# Nanobody variants against a bacterial histidine kinase

Target, a bacterial histidine kinase (possibly a single domain): MNSKILLVDDEPNVISALARSLFDEPYEILSELSGEMALETLRETPVKVVVSDEKMARMSGSEFLSQVRELYPHTVRIMLTGHATLDAAMRAVNEGEIYRFFSKPWDDTVLKFAIRSAIEKFDLEEENRRLLATLRQQSLEIKVLEKRYPGITRVEKDDRGALVLPDISDVDLHAMLTECDSEAVS

Starting nanobody, numbered sequentially along the chain: EVQVVESGGGLVQPGGSLRLSCAASGFTFDSLFRVIAWYRQAPGNQHERVAIIFGGGDIEYPDSVKGRFTISRDNAKNTGYLQMNSLKSEDTAVYYCARGDIRGRSGPEDFYWGQGTQVTVSS

The two are predicted to dock like this:
């Protein structure tokens, strides 16, 4: 799966410099010159990471990233900041509005590492969501089995310590297997 | 239809010079994000980038050719150039021009590549 990132800065030369710094990185780079256009792009194209400048004329980076947080909560948000906005950027990190910030000019190695880490954060959180959904589905399957076949989930042992399976008819077993397959898909 | 054609290769003695050209049609380089890159491949080796010029004018060279190779472009002619001076036997390779946008899908494998031009440095 190709990872996608979105660069947002109203200065095309900054976007060009960022793209050059990331040229050899293994992800697709999208770019927009405004927060408004970036929100339109995000509506049609999911991305893992957004990197936005703070100072933009109409919609500030803070306003843009706040909307990204509301509309695309899983997308990792990074802010580029000038010298004058560093304190605001630090507050935004501490309040959970953004994952990380950079000052301009940036170090290419630090930038590459931060974006790789942001993608890893997105991927880890996505896998956690997938695992939790799987566990919930398995829990639902167990509850359905217990309602239909009370005692099926109880573990009993004989006097040799071997597990004793409950007495289940062939028709019930087939129905249980068919239903588990259905519940796992939905 | 996008086409990229290299020219200017040949046989040259060590210490000599060659100038490669990279003409394109159906693709322009008046964009800040469009690039021209030169790669080379000697037998048994992977492609090595030897020069790149970005739409904003920034240029990069690896240490192996820095000071000897010079990349340039002429946007009006939609042509890039690679001036190779002080050539060494280890510069012998097929040289490829690659053109594209540094945004979008990952990596230079999505660029438009020429068929290559042979450069041979031999006494």
């Amino acid at each position: 799966m190709n990872s996608k990132i979105l660069l947002v800065d109203d200065e095309p030369n900054v976007i060009s410099a960022l793209a050059r710094s990331l040229f050899d990185e293994p992800y697709e780079i999208l770019s927009e010159l405004s927060g408004e256009m970036a929100l339109e792009t995000l509506r049609e194209t999911p991305v893992k990471v957004v990197v936005s400048d703070e100072k933009m004329a109409r919609m500030s980076g803070s306003e843009f990233l706040s909307q990204v947080r509301e509309l695309y909560p899983h997308t990792v948000r990074i802010m580029l900041t000038g010298h004058a906005t560093l304190d605001a950027a630090m507050r935004a990190v501490n309040e959970g509005e953004i994952y990380r910030f950079f000052s301009k000019p940036w170090d290419d190695t630090v930038l590459k590492f931060a974006i790789r880490s942001a993608i890893e954060k997105f991927d880890l959180e996505e896998e956690n969501r997938r695992l939790l959904a799987t566990l919930r589905q398995q829990s639902l399957e167990i509850k359905v089995l217990e309602k239909r076949y009370p005692g099926i989930t109880r573990v009993e042992k004989d006097d040799r310590g071997a597990l004793v399976l409950p007495d289940i008819s062939d028709v019930d077993l087939h129905a249980m297997l068919t239903e588990c397959d259905s519940e796992a898909v939905s | 239809e996008v086409q990229v054609v290299e020219s200017g290769g040949g046989l040259v003695q060590p210490g000599g010079s060659l100038r490669l050209s990279c003409a394109a049609s159906g693709f322009t380089f008046d964009s800040l994000f469009r690039v021209i890159a030169w790669y080379r491949q000697a037998p048994g080796n992977q492609h090595e980038r030897v020069a790149i010029i970005f739409g904003g004018g920034d240029i990069e060279y690896p240490d192996s050719v820095k000071g000897r190779f010079t990349i340039s472009r002429d946007n009006a002619k939609n042509t890039g150039y690679l001036q190779m001076n002080s050539l060494k036997s280890e510069d012998t390779a097929v040289y490829y021009c690659a053109r594209g946008d540094i945004r979008g899908r990952s990596g230079p494998e999505d660029f438009y590549w020429g068929q290559g031009t042979q450069v041979t440095v031999s006494s």

The structures and binding outcomes described here were all computed, not measured.

## CDR1 and CDR3 contacts

The first candidate carried L32I/E109S. The binder's Leu32, in CDR1, had rested against target Pro12 and Ser16, while Glu109 in CDR3 had no steady partner. Predicted affinity went sharply down from the starting design, which remained the current lead. The variant could not be placed reliably on the target. Isoleucine branches closer to the backbone and may have fitted the helix poorly, but the two swaps were not separated.

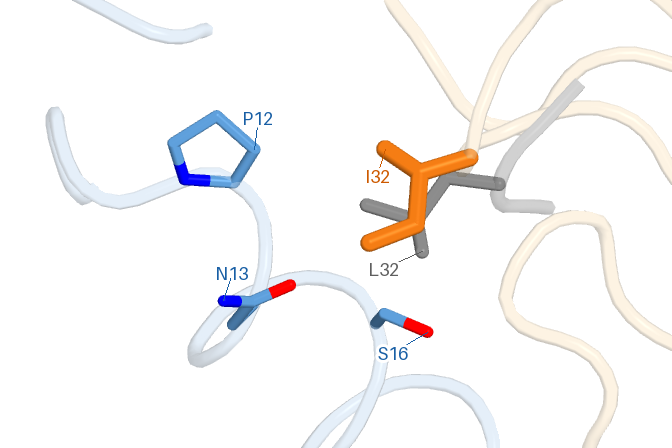
L32I beside target Pro12, Asn13 and Ser16, with the old side chain gray, the new one orange and target residues blue. In every panel, a dashed line is a polar contact in that particular model; only those that persist from model to model count as bonds in the text.

G104N/F111Y changed two CDR3 residues: Gly104, whose backbone hydrogen-bonded to that of target Ile29, and Phe111, which lay against target Phe23. Modelled binding deteriorated greatly, and no dependable arrangement of the complex emerged. Glycine may allow a close approach to the target strand that asparagine hinders, although the added hydroxyl at 111 could also have mattered.

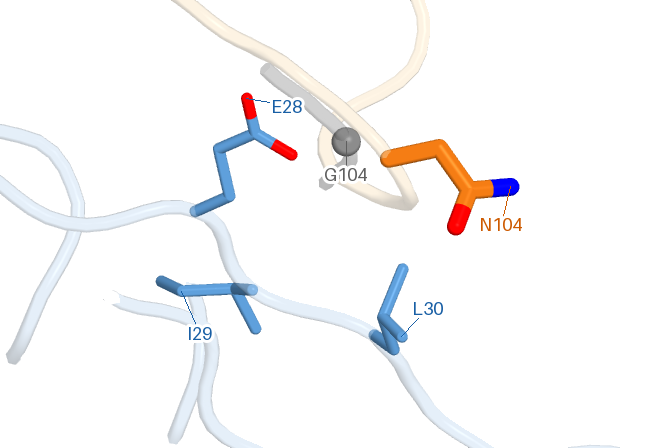
G104N beside target Glu28, Ile29 and Leu30.

## CDR2 and target Arg20

D58V replaced a CDR2 aspartate that had both leaned on target Arg20 and formed a salt bridge with it. The binder's predicted hold tightened, and this candidate became the current lead. Val58 kept the contact without the charge pairing. Arginine has a hydrocarbon stretch below its charged tip, so a snug fit may have counted for more here than a salt bridge.

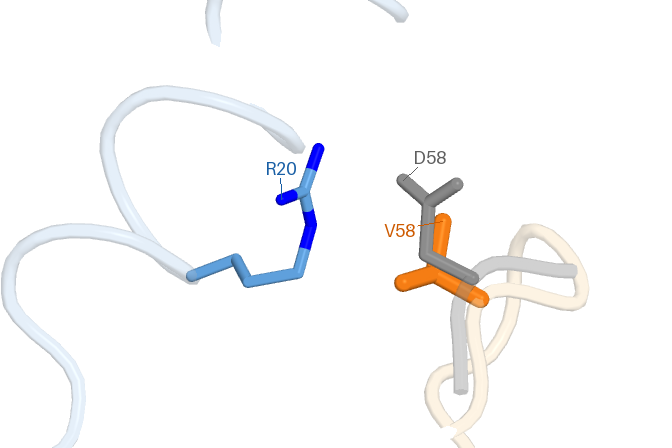
D58V next to target Arg20.

G56D/V58E put acids in place of the binder's Gly56, which had no steady contact, and Val58, which touched target Arg20. The computed outcome was an improvement, and both swaps were carried forward. Asp56 formed a salt bridge with Arg20 while Glu58 lay against the same arginine. Elsewhere, the binder's Leu32 gained a backbone hydrogen bond to target Ser16. The pair plausibly supplied charge pairing and close contact from separate positions, though neither swap was tested alone.

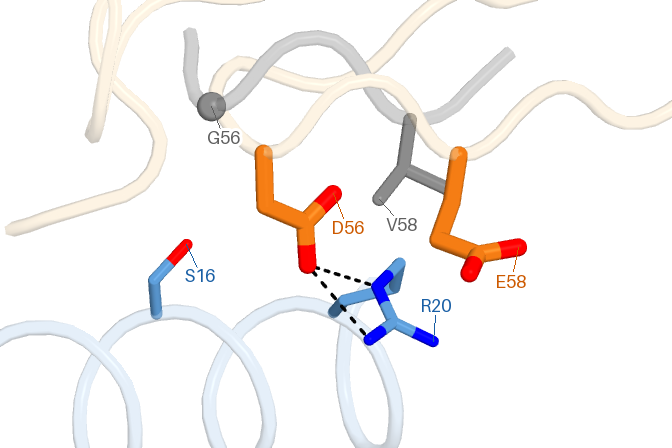
G56D/V58E with target Ser16 and Arg20.

## The helical face and neighbouring strand

L32F/F54K altered the binder's Leu32, then touching target Pro12, Asn13 and Ser16, and Phe54 in CDR2, which sat against target Arg20 and Phe23. The complex was predicted to be far less stable than with the current lead, and its geometry was too uncertain to read. Lysine would bring a positive charge near Arg20, and a ring at 32 might crowd the helix. Either could account for the loss.

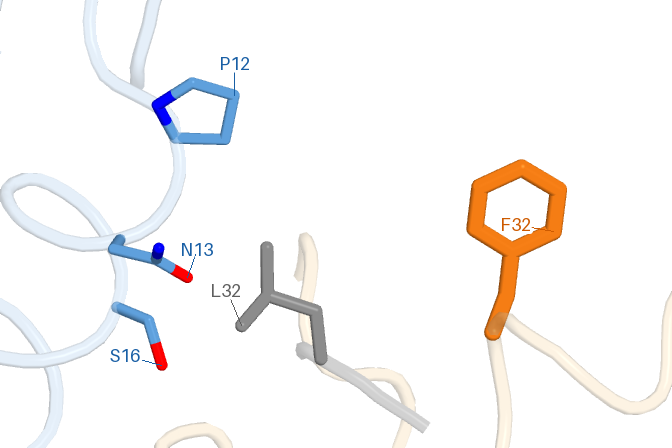
L32F, laid onto the earlier design's pose, with target Pro12, Asn13 and Ser16.

F33D exchanged a CDR1 ring that had covered target Pro12, Ile15 and Ser16 for a short acid. In the model, the binder held the target far less firmly. Asp33 found no steady partner, and its neighbour Leu32 no longer nestled against target Ser16. The largely nonpolar patch probably needed a hydrophobic cover, and Phe33 may also have steadied its own loop.

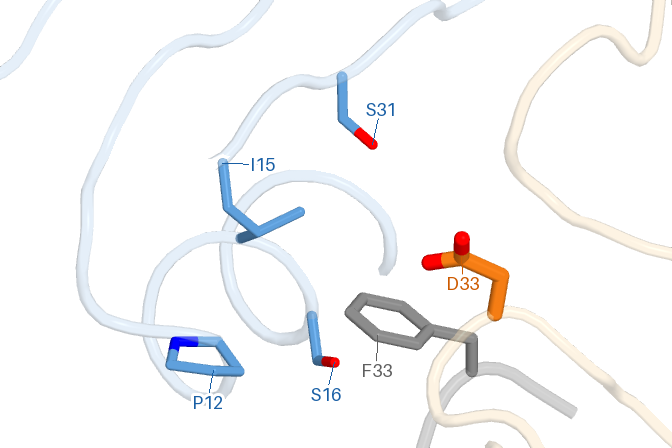
F33D with target Pro12, Ile15, Ser16 and Ser31.

I102L/R105G changed CDR3, where Ile102 had contacted target Ala19, Arg20 and Phe23, and Arg105 had grazed target Tyr27, Glu28 and Ile29. Predicted affinity fell steeply. Leu102 kept Ala19 and Phe23 but lost Arg20, while Gly105 only brushed Glu28. A poorer shape match at 102, a more flexible loop at 105, or both may have been responsible.

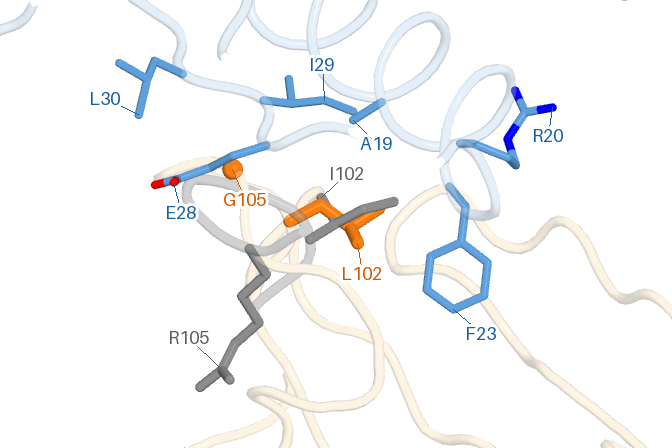
I102L/R105G with target Ala19, Arg20, Phe23 and Glu28 to Leu30.

L32Y placed tyrosine where the binder's leucine had met target Pro12, Asn13 and Ser16. Computed binding deteriorated greatly. Tyr32 retained contact with Asn13 and the backbone hydrogen bond to Ser16, but no longer fitted against Pro12 or Ser16. The long, flat side chain apparently followed this part of the helix less closely than leucine did.

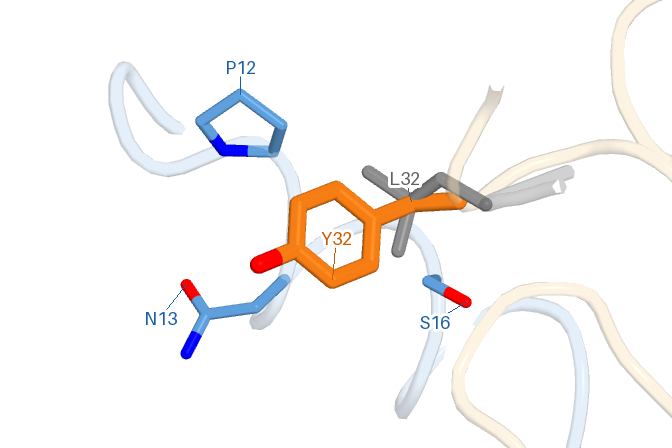
L32Y beside target Pro12, Asn13 and Ser16.

## Around target Arg20 and Phe23

F54M/E58Q changed two CDR2 residues that touched target Arg20, with Phe54 also reaching target Phe23. The predicted hold loosened drastically, leaving no trustworthy placement from which to read contacts. Losing the ring could have weakened the fit against both target residues, and neutralizing Glu58 could have reduced attraction to the arginine.

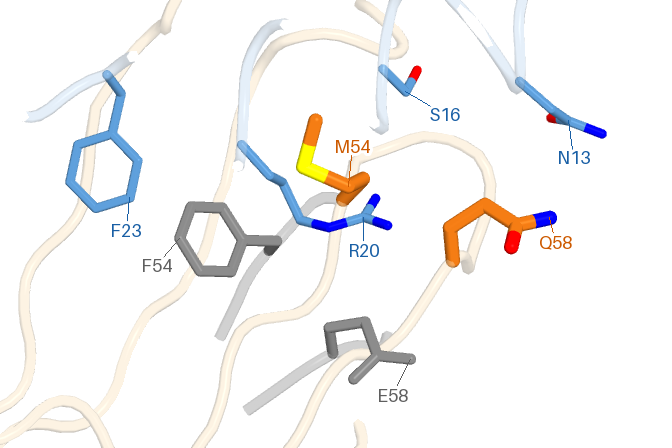
F54M/E58Q with target Asn13, Ser16, Arg20 and Phe23.

F54W/S106L enlarged both the binder's ring against target Arg20 and Phe23 and a CDR3 serine that had skimmed target Asn2 and Glu28. The outcome for modelled engagement was a large loss, with no well-defined complex. Tryptophan may have been too bulky despite being aromatic, but its effect could not be separated from that of Leu106.

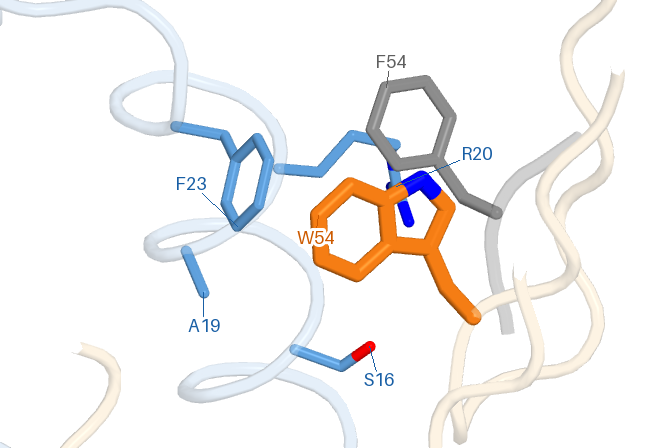
F54W among target Ser16, Ala19, Arg20 and Phe23.

V35K/R105G replaced Val35 in CDR1, at the fringe of target Phe23, and the binder's Arg105, in light contact with target Tyr27 to Ile29. The complex was expected to be much less stable, and the binder's position was unresolved. A charge beside Phe23 would probably be costly to bury. However, R105G had already appeared in another poorly ranked candidate and may have contributed.

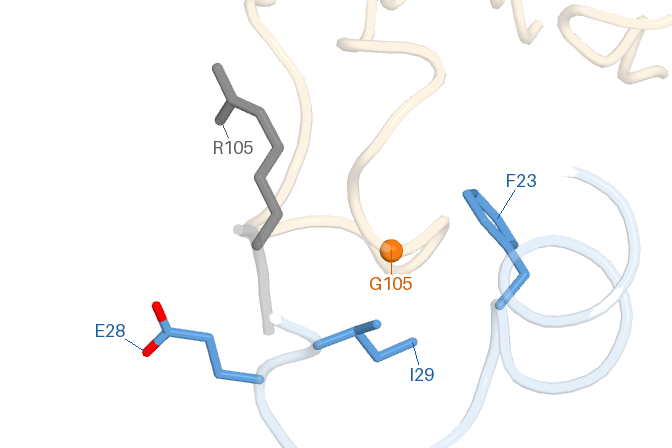
R105G, laid onto the earlier design's pose, with target Phe23, Glu28 and Ile29.

V35F/F111M changed two binder residues around target Phe23: Val35 had scarcely reached it, whereas Phe111 had pressed against it. The binder was predicted to hold the target more firmly, and this candidate became the current lead. Phe35 now sat against Phe23, while Met111 made only glancing contact. Position 35 may offer a ring the better approach, with methionine making room, but the gain could be assigned only to the pair.

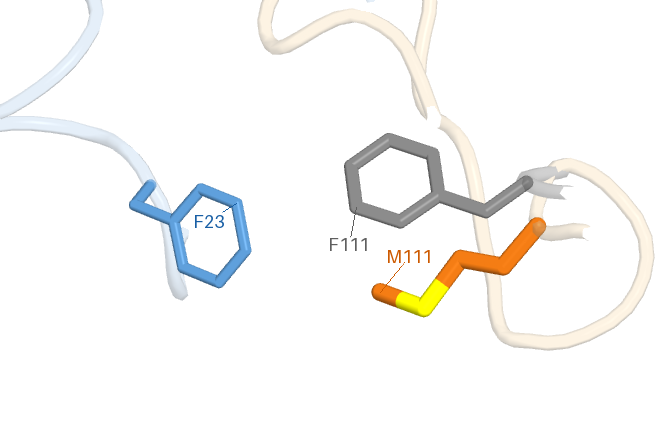
F111M next to target Phe23.

## The strand edge and the helix contacts

R103N shortened a CDR3 arginine that had lightly touched target Ile29 and Ser31. Predicted affinity went down relative to the current lead. Asn103 formed a hydrogen bond to Ser31, so the contacts did not explain the decline. An exposed hydrogen bond often adds little, because it replaces bonds to water.

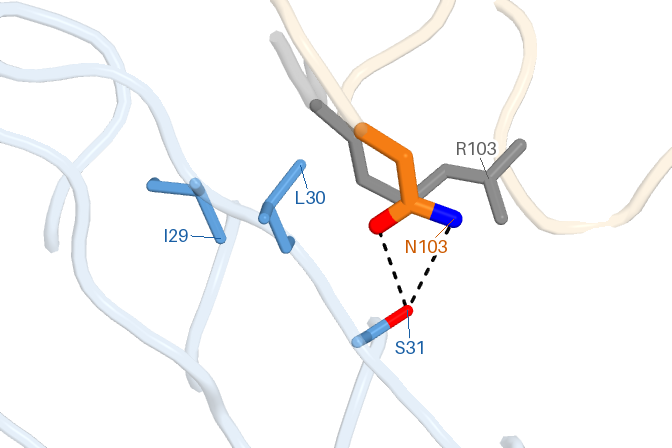
R103N beside target Ile29, Leu30 and Ser31.

L32Q/I52M replaced the binder's Leu32, against target Pro12, Asn13 and Ser16, and Ile52 in CDR2, against target Phe23. Modelled binding deteriorated. Gln32 stayed on Pro12 and hydrogen-bonded to Asn13 and Ser16, while Met52 still met Phe23. The new polar bonds may not have repaid the loss of leucine's nonpolar fit, or two more flexible side chains may have cost more to fix in place.

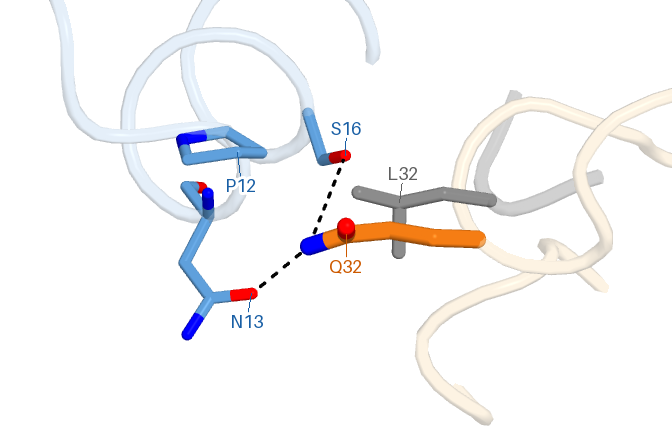
L32Q with target Pro12, Asn13 and Ser16.

S106L on its own changed a CDR3 serine that had no steady target contact in the current lead. The computed hold loosened greatly, even though Leu106 reached target Phe23. That added contact did not account for the result. Leucine may have disturbed the loop or competed with the binder residues already surrounding the ring.

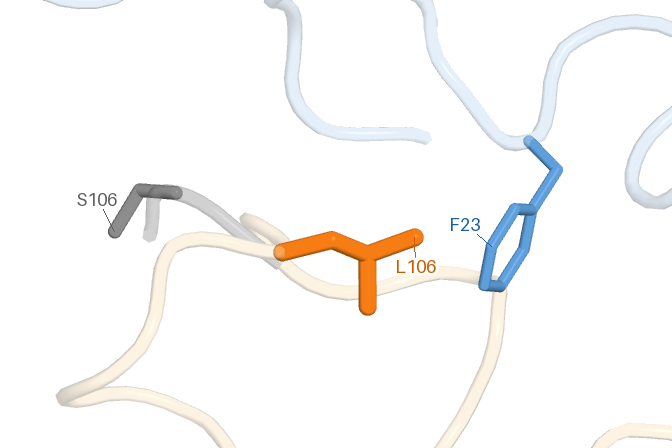
S106L near target Phe23, with the old binder laid onto the new pose.

F54M/G104A removed the binder's ring from target Arg20 and Phe23 and added a methyl group where its backbone paired with target Ile29. The predicted outcome was a heavy loss of engagement, and no reliable binding geometry was found. Methionine may lack the flat surface needed at 54, and even alanine might crowd the strand at 104, but neither effect was isolated.

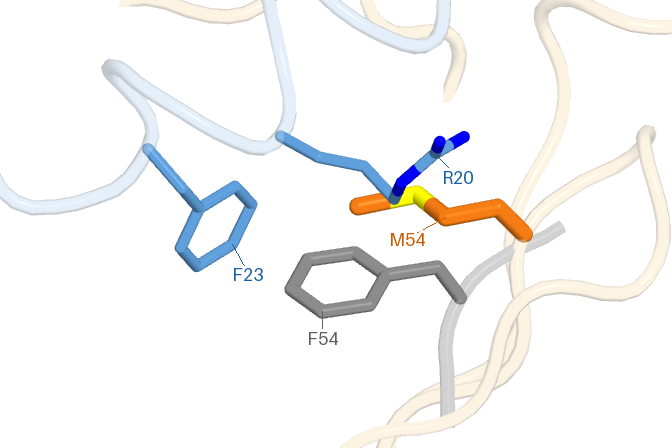
F54M beside target Arg20 and Phe23.

L32Y was tried again, now in the lead containing Phe35 and Met111, where Leu32 still touched target Pro12, Asn13 and Ser16. The complex was predicted to be less stable. Tyr32 contacted Pro12 and Asn13 but not Ser16. Tyrosine had thus lost the close fit against Ser16 in both backgrounds, suggesting that leucine's shape suited this spot better.

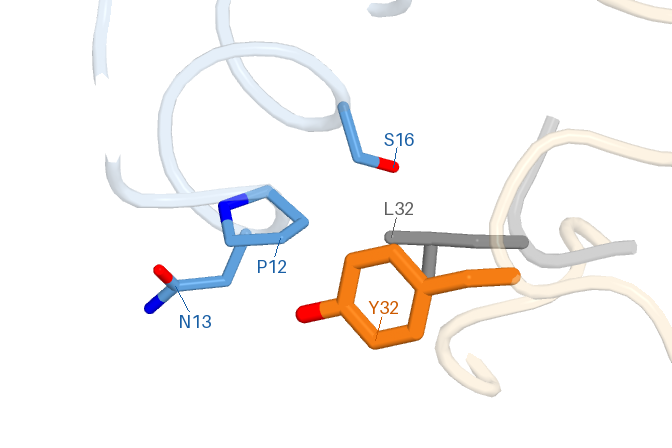
L32Y with target Pro12, Asn13 and Ser16.

F54N/G104F put a small polar residue in place of the binder's ring on target Arg20 and Phe23, and a ring in place of the glycine bonded to target Ile29. The modelled binder held the target far less firmly and could not be positioned with confidence. Lost nonpolar contact at 54 and a clash with the strand at 104 were both plausible causes.

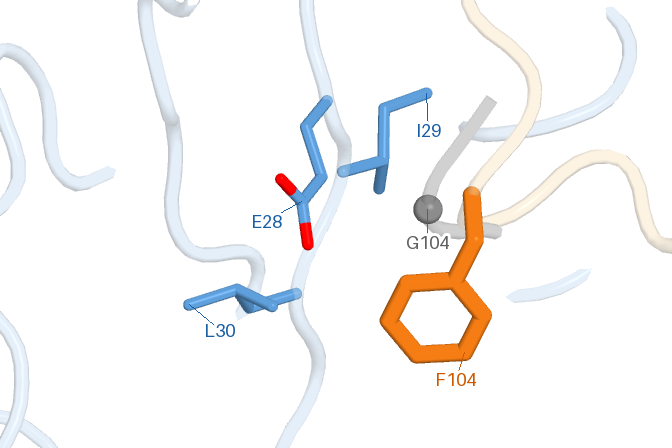
G104F, laid onto the earlier design's pose, with target Glu28, Ile29 and Leu30.

## The whole interface

The best design overall was the V35F/F111M candidate, which differed from the start by V35F/G56D/D58E/F111M. Its predicted binding was far better than that of the starting nanobody, and its interface was modelled with moderate confidence.

Its sequence: EVQVVESGGGLVQPGGSLRLSCAASGFTFDSLFRFIAWYRQAPGNQHERVAIIFGDGEIEYPDSVKGRFTISRDNAKNTGYLQMNSLKSEDTAVYYCARGDIRGRSGPEDMYWGQGTQVTVSS

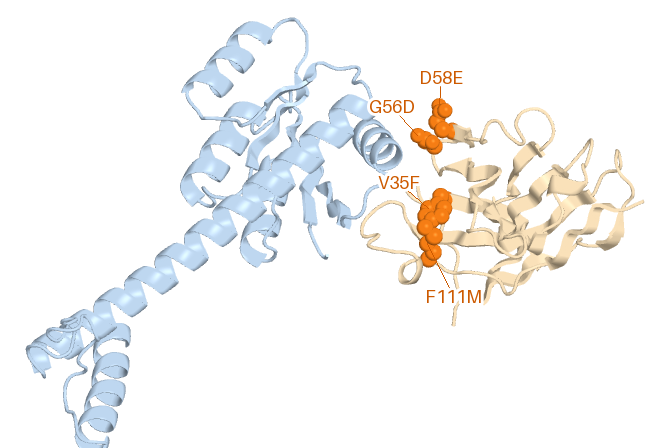
The whole complex, with the target pale blue, the binder pale orange and the V35F/G56D/D58E/F111M side chains as orange spheres.

The predictions favored a binder that surrounded target Phe23 with hydrophobic side chains: rings at 35 and 54, and isoleucines at 52 and 102, the latter also covering target Ala19. Two binder arginines lay against Phe23 as well. Framework Arg49 formed a salt bridge with target Asp24, and Arg105 hydrogen-bonded to the Phe23 backbone.

At target Arg20, the favored arrangement combined an acid at binder position 56 with close contact from Phe54 and Glu58. Toward target Pro12 and Ser16, it kept leucine at 32 and phenylalanine at 33. At the strand, it kept glycine at 104, paired backbone to backbone with target Ile29.

The predictions argued most directly against Tyr32, Asp33, Asn103 and Leu106 in the binder, each tested alone. Every candidate that replaced Phe54, Gly104 or Arg105, or put lysine near target Phe23, also ranked far lower, though always alongside a second swap. Overall, they favored preserving the close nonpolar fit and the backbone pairing over adding hydrogen bonds or bulk at the rim.